# Mutating a nanobody against a Rhodococcus protein

Our target was a nuclear transport factor 2 family protein from Rhodococcus.

Its sequence: MNPDVTTLIQGELDDMYDAFQHRDWERFNVHLDPSVTAWETHLPEMIDGQAELDALRASRPAPARLSDFGASALKVDSWGDTALARYLLIGIDAATAIERRSRVTEAFRWNGTRWVIVHRHSERLQPVPSA

The starting nanobody, numbered sequentially along the chain: QVQLQESGGGLVQAGGSLRLSCAVSGSSVSSHFVDWYRQAPGKQRELVASLSSLDFTRYADSVKGRFTITRDNAKNTVYLQMNSLKPEDTAVYYCHARRYRGGGRFRIDHYWGQGTQVTVSS

Here is the predicted structure of the unmutated complex.
């Protein structure tokens, strides 16, 4: 029985965000194409390539600790070896329990072994006022 | 109702070896991230080894090259092979499993074993 593309991509994302939480950058980078590009909310310029991403990580202080960090509400469409993933990235601040959310859109390609990210767009959401 | 049961701890001379086991019941170990933590008296609990649901491994610097984490899906068990043991490895070792749940409200389910004592004498 073959898992569908949504299930496979959920597994890749779970592993990738777990790697981020443990600062396991070698494992994190397995999930990216070497030529990956990314738009990140906090950066005005597009990140272009794994080498640029690695350099940015090396120059930054350690990120805030999150108790839970991962992809929620994943929706995937696929066309052969190409897929488009959309999800909420949920992070729970370990100290304050405040939930942080980002809308994420990622284009994936099958590389013969796994689905890898070729482009990412991330938009941090403002905190939703309580109802 | 996922449950974790550690075994294999004990007393060993420096330079010796032990294999810890973490038997998982109530779910398949293949769908979980499985970690080994340890806590020595007066110290914070520290991550020792991790095995992702995609079989990537990670080790604390202090144990790299000496410890190996593996999974046996047929026995639904994760092992920590500990070689070249040092007195500094003395601690209670805990098995920890994580499962990512993305439907509804996002959460990570966490399960802990009760711990097994490892004591390495000089």
């Amino acid at each position: 029985m073959n898992p569908d593309v949504t299930t496979l991509i959920q597994g890749e994302l779970d592993d990738m965000y777990d790697a981020f939480q443990h600062r396991d950058w070698e494992r994190f980078n397995v999930h990216l194409d070497p030529s990956v590009t990314a738009w990140e909310t906090h950066l005005p310029e597009m990140i272009d390539g794994q080498a640029e991403l690695d350099a940015l990580r090396a120059s930054r202080p350690a990120p805030a600790r999150l108790s839970d960090f991962g992809a929620s509400a994943l929706k995937v469409d696929s066309w052969g070896d190409t897929a488009l993933a959309r999800y909420l990235l949920i992070g729970i601040d370990a100290a304050t329990a405040i939930e942080r959310r980002s809308r994420v859109t990622e284009a994936f390609r099958w590389n013969g072994t796994r689905w890898v990210i070729v482009h990412r767009h991330s938009e941090r959401l403002q905190p939703v006022p309580s109802a | 109702q996922v449950q974790l049961q550690e075994s294999g701890g004990g007393l060993v001379q420096a330079g010796g070896s032990l294999r810890l086991s973490c038997a998982v019941s109530g779910s398949s170990v293949s769908s979980h991230f499985v970690d080994w933590y340890r806590q020595a008296p007066g110290k914070q609990r520290e991550l020792v080894a991790s095995l992702s649901s995609l079989d990537f491994t990670r080790y604390a610097d202090s144990v790299k090259g000496r410890f190996t984490i593996t999974r046996d899906n047929a026995k639904n068990t994760v092992y920590l092979q500990m070689n070249s043991l040092k007195p500094e490895d003395t601690a209670v070792y805990y098995c920890h499993a994580r499962r990512y749940r993305g439907g509804g409200r996002f959460r990570i389910d966490h399960y802990w074993g009760q711990g097994t004592q490892v004591t390495v004498s000089s």

Every structure and every shift in binding here came from computation, and none from measurement.

## The CDR3 loop

We began with two mutations in the binder, G103S/H110Q. G103 had no lasting contact with the target, and H110 only grazed the target's D68. Think of this pair as an upgrade to predicted binding: it became our working design. Neither new residue held on to the target, so the contacts did not explain the gain, and we could not credit either mutation alone.

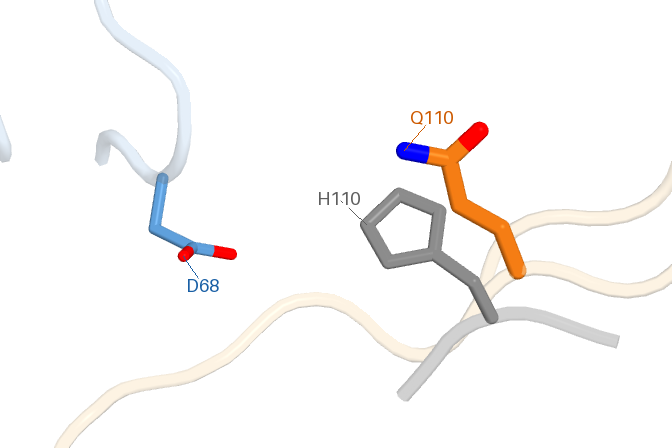
Here is H110Q beside the target's D68, with the old side chain in gray, the new one in orange and the target in blue. Dashes in these pictures mark polar contacts in a single prediction; the text goes by what most predictions agree on, which may be fewer bonds.

## CDR2 and the target's D15

Next came S52L. The binder's serine had hydrogen-bonded to the target's D15 and rested against its R27. In the modelled complex, this variant bound far less favorably than the working design, and it was dropped. It had no reliable placement on the target. Leucine's side chain could not supply that hydrogen bond, and was probably too bulky for a spot between two charged residues.

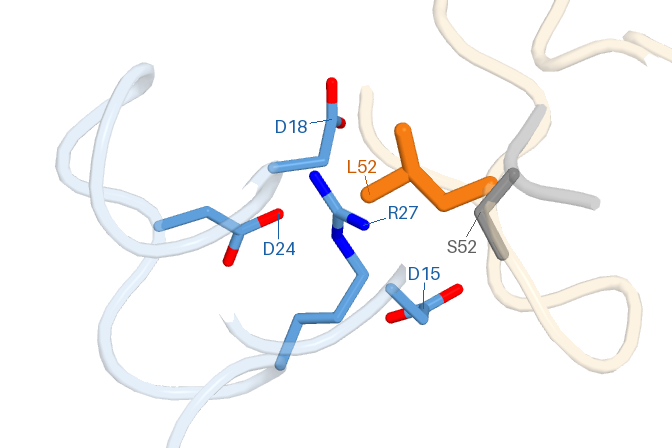
S52L is overlaid on the earlier pose, near the target's D15 and R27.

Then we moved along the loop, with S53Y/L54I. S53 had only brushed the target's D15, while L54 lay against its E12 and D15. Against the working design, the pair lost heavily on predicted affinity. The pose was too uncertain to interpret. The large tyrosine, the differently branched isoleucine, or both may have spoiled the fit against the target's helix.

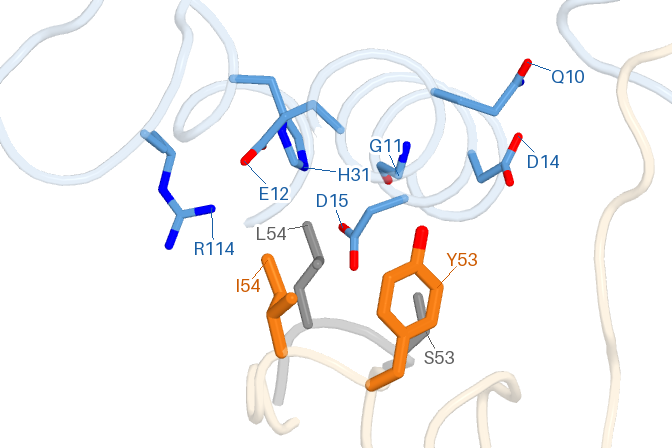
S53Y/L54I is placed on the earlier pose, by the target's G11, E12 and D15.

## The middle of CDR3

What about G102S? This binder glycine had made a backbone hydrogen bond to the target's S72. With this mutation, the nanobody was predicted to bind far more strongly, so G102S joined G103S/H110Q in the working design. The bond to S72 was gone, and the serine settled against the target's Q10 instead. Having a side chain here may have let the loop reach the helix, or may have limited the flexibility that glycine allowed.

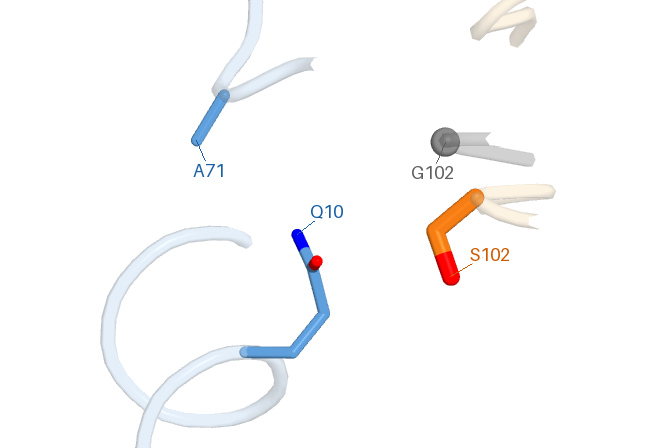
G102S appears with the target's Q10 and A71.

## The helical face around the target's D15 and D18

The next design carried F56D. The binder's phenylalanine had been nestled against the target's D15, R27, V30 and R114. With aspartate swapped in, we ended up with a far weaker predicted binder, and kept the phenylalanine. No dependable pose emerged. Two nearby arginines might have seemed inviting for an acid, but it likely gave up the ring's packing while bringing a negative charge close to the target's D15.

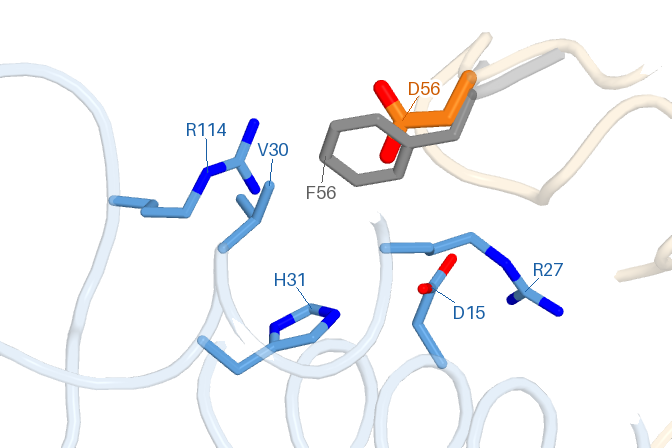
F56D is overlaid on the earlier pose, among the target's D15, R27, V30 and R114.

F56N/R98L changed that same ring along with a CDR3 arginine. The binder's R98 had formed a salt bridge with the target's D18, though it also sat near the like charge of the target's R27. This pair amounted to a large downgrade in predicted binding, with no trustworthy pose. Removing both a ring and a salt bridge plausibly outweighed any relief from repulsion, but we could not divide the cost between them.

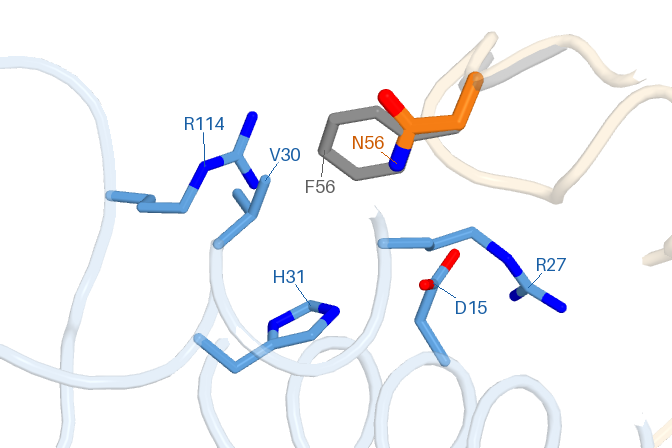
The F56N mutation is set on the earlier pose, near the target's D15, R27, V30 and R114.

Over in CDR1 we had F33D. That phenylalanine had leaned on three target aspartates, D14, D15 and D18. In the computed complex, the variant bound much less favorably than the working design. Its position on the target was unresolved, but chemistry suggested a reason: a fourth carboxylate would be repelled by the cluster that the neutral ring had covered.

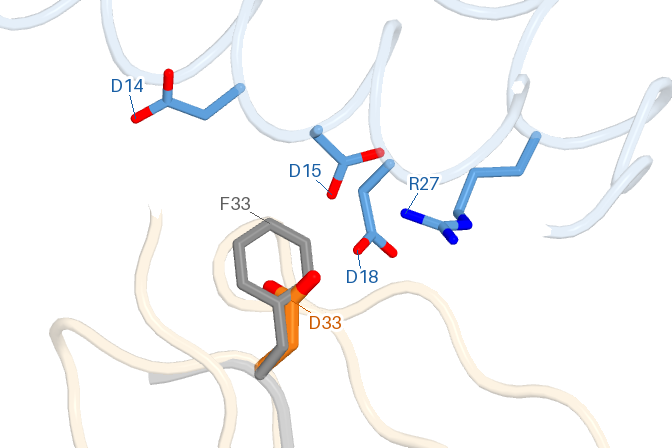
F33D is laid onto the earlier pose, facing the target's D14, D15 and D18.

S53N returned us to the CDR2 serine that only skimmed the target's D15. Set against the working design, it lost on predicted affinity. The asparagine did make a hydrogen bond to the backbone of the target's G11. Elsewhere, though, the binder's S52, R58 and Y100 stopped packing against the target's R27, D24 and D18, respectively. Accommodating one new bond may have nudged the rest of the interface out of place.

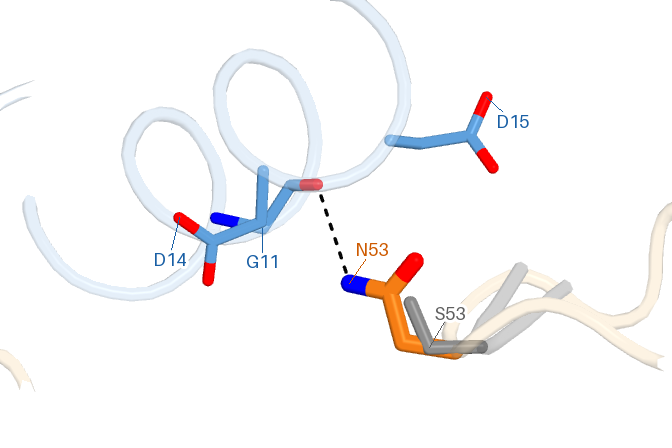
S53N is shown with the target's G11, D14 and D15.

## CDR3 and CDR2 along the helices and strands

Now to S102Q, at the binder serine that touched the target's Q10. With glutamine there, the nanobody was expected to bind about as strongly as the working design, so serine stayed. Glutamine kept the Q10 contact and added a hydrogen bond to the backbone of the target's A71, while the binder's F106 lost its contact with that alanine. The gain and the loss may have roughly cancelled.

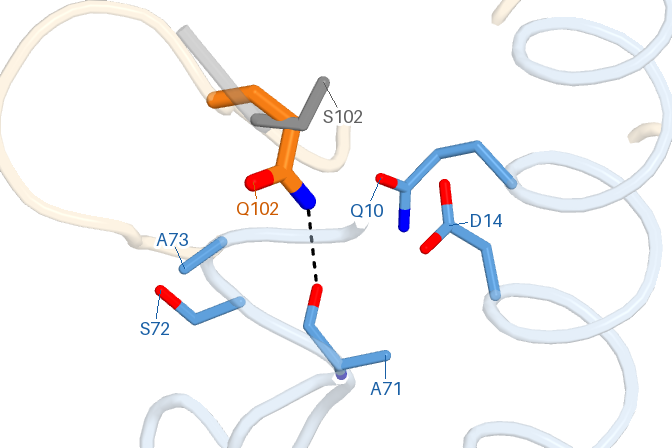
S102Q is shown near the target's Q10, A71 and S72.

F56Y added a single hydroxyl to the binder ring lying against the target's D15, R27, V30 and R114. That swap left us with a much weaker predicted binder than the working design, and no pose we could rely on. The site may have had no room for the hydroxyl, or no suitable partner for it.

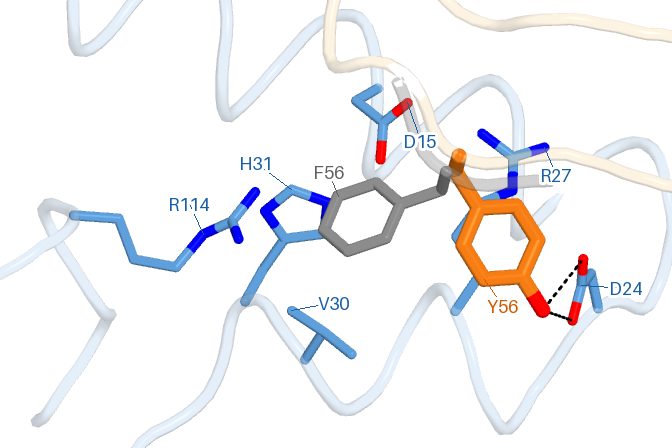
F56Y appears among the target's D15, R27, V30 and R114.

L54F put a ring in place of the binder leucine that rested on the target's E12 and D15. Think of this one as a steep downgrade to predicted binding. The new contacts could not be established, but a broad, rigid side chain may have crowded the helix where leucine had fitted.

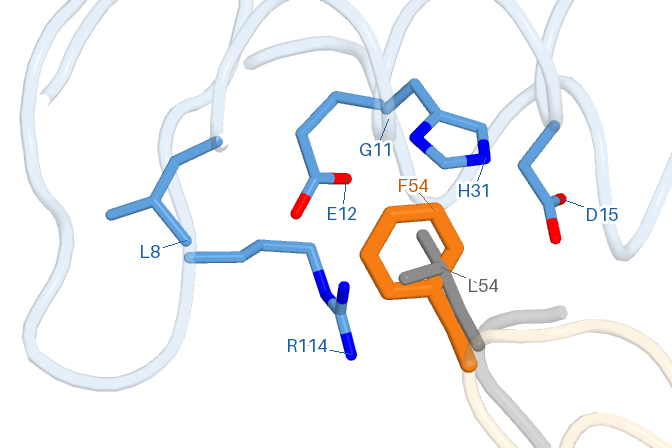
L54F is overlaid on the earlier pose, beside the target's E12 and D15.

Back in CDR3 came I108H. The isoleucine had both packed against the target's D68 and made a backbone hydrogen bond to it. When the complex was modelled, this variant bound far less favorably than the working design, and its placement was uncertain. Histidine could in principle have kept the backbone bond, which suggested that the side chain's shape or nonpolar character mattered.

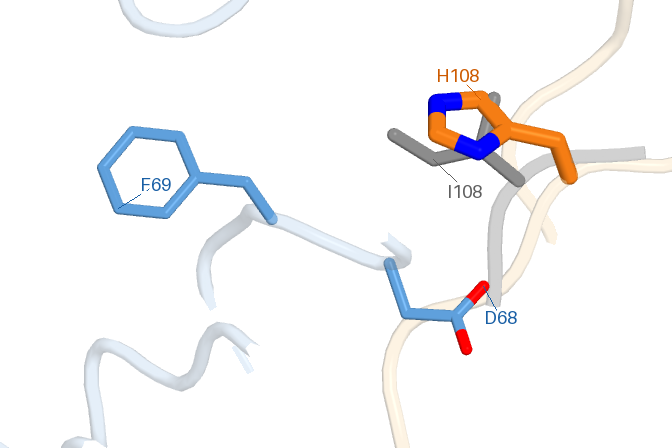
I108H is shown with the target's D68 and F69.

R58N shortened a CDR2 residue that had lain against D24, in a loop of the target. Compared with the working design, it came out behind on predicted affinity. The asparagine hardly reached D24, and the binder's S52 lost its contact with the target's R27. Arginine's length, and perhaps its positive charge, seemed better suited to this acidic neighbor.

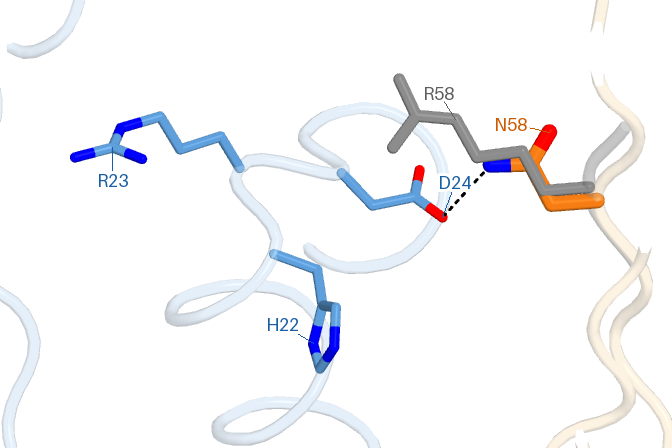
R58N appears beside the target's H22, R23 and D24.

With F56W, a larger aromatic replaced the binder phenylalanine that met the target's D15, R27, V30 and R114. Mutated this way, the nanobody was predicted to bind far less strongly than the working design. No convincing pose came out. Taken with tyrosine and aspartate, this pointed to a site that favored phenylalanine's particular size and nonpolar surface.

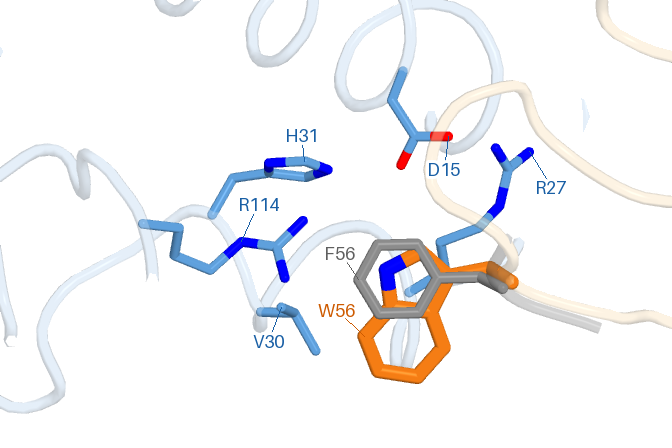
F56W is shown among the target's D15, R27, V30 and R114.

R98Y/Y100R exchanged two residue types in CDR3. R98 had been salt-bridged to the target's D18, while Y100 hydrogen-bonded to that aspartate and lay against both it and the target's D14. The exchange gave a far weaker predicted binder than the working design.

Yet the new contacts looked reasonable. The binder's Y98 touched and hydrogen-bonded to the target's D18, and its R100 met the target's Q10 and D14, forming a salt bridge with the latter. But the binder's S52, S102 and F106 lost their packing against the target's R27, Q10 and I90, respectively. Those losses, together with that of the original salt bridge, probably outweighed the gains, though neither mutation was tested alone.

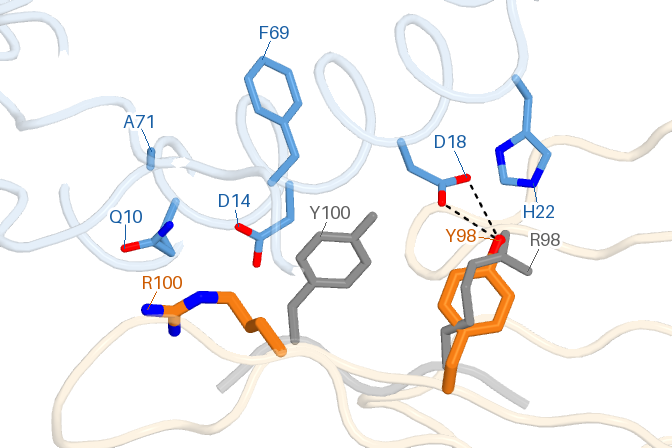
R98Y/Y100R is shown with the target's Q10, D14 and D18.

## The interface as a whole

Our best design overall carried G102S/G103S/H110Q, and was predicted to bind far better than the starting nanobody, with a confidently modelled interface.

Its sequence: QVQLQESGGGLVQAGGSLRLSCAVSGSSVSSHFVDWYRQAPGKQRELVASLSSLDFTRYADSVKGRFTITRDNAKNTVYLQMNSLKPEDTAVYYCHARRYRSSGRFRIDQYWGQGTQVTVSS

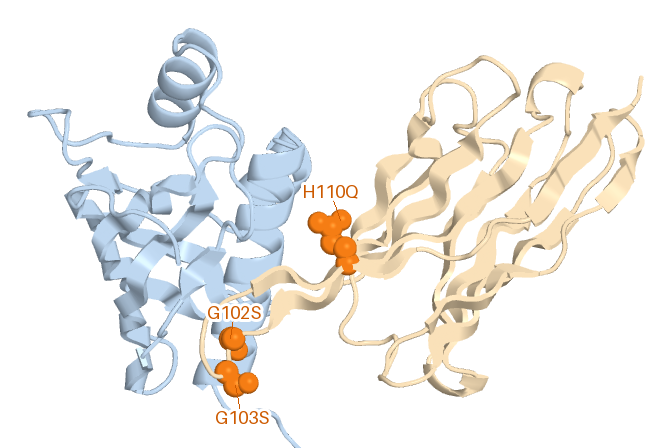
The final complex has the target in pale blue, the binder in pale orange and the mutated side chains as orange spheres.

So what did this target want from a binder? On its acidic helix, the predictions favored nonpolar cover from the binder's F33 and L54, a small hydrogen-bonding residue at binder position 52, and the R98/Y100 pair meeting the target's D18. Nearby, they favored phenylalanine at binder position 56 over every alternative tried, a small serine at 53 and a long arginine at 58.

Further along CDR3, they favored serine or glutamine over glycine at 102, facing the target's Q10, and isoleucine over histidine at 108, facing its D68. The binder's F106 spread over the target's residues 68 to 72 and I90, and its R105 formed a salt bridge with the target's E99, although neither was mutated to test its importance.

The predictions argued against an acid at binder position 33 or 56, and against extra bulk at 52, 53, 54 or 56. Nor did they reward a new hydrogen bond or salt bridge that came at the expense of packing elsewhere.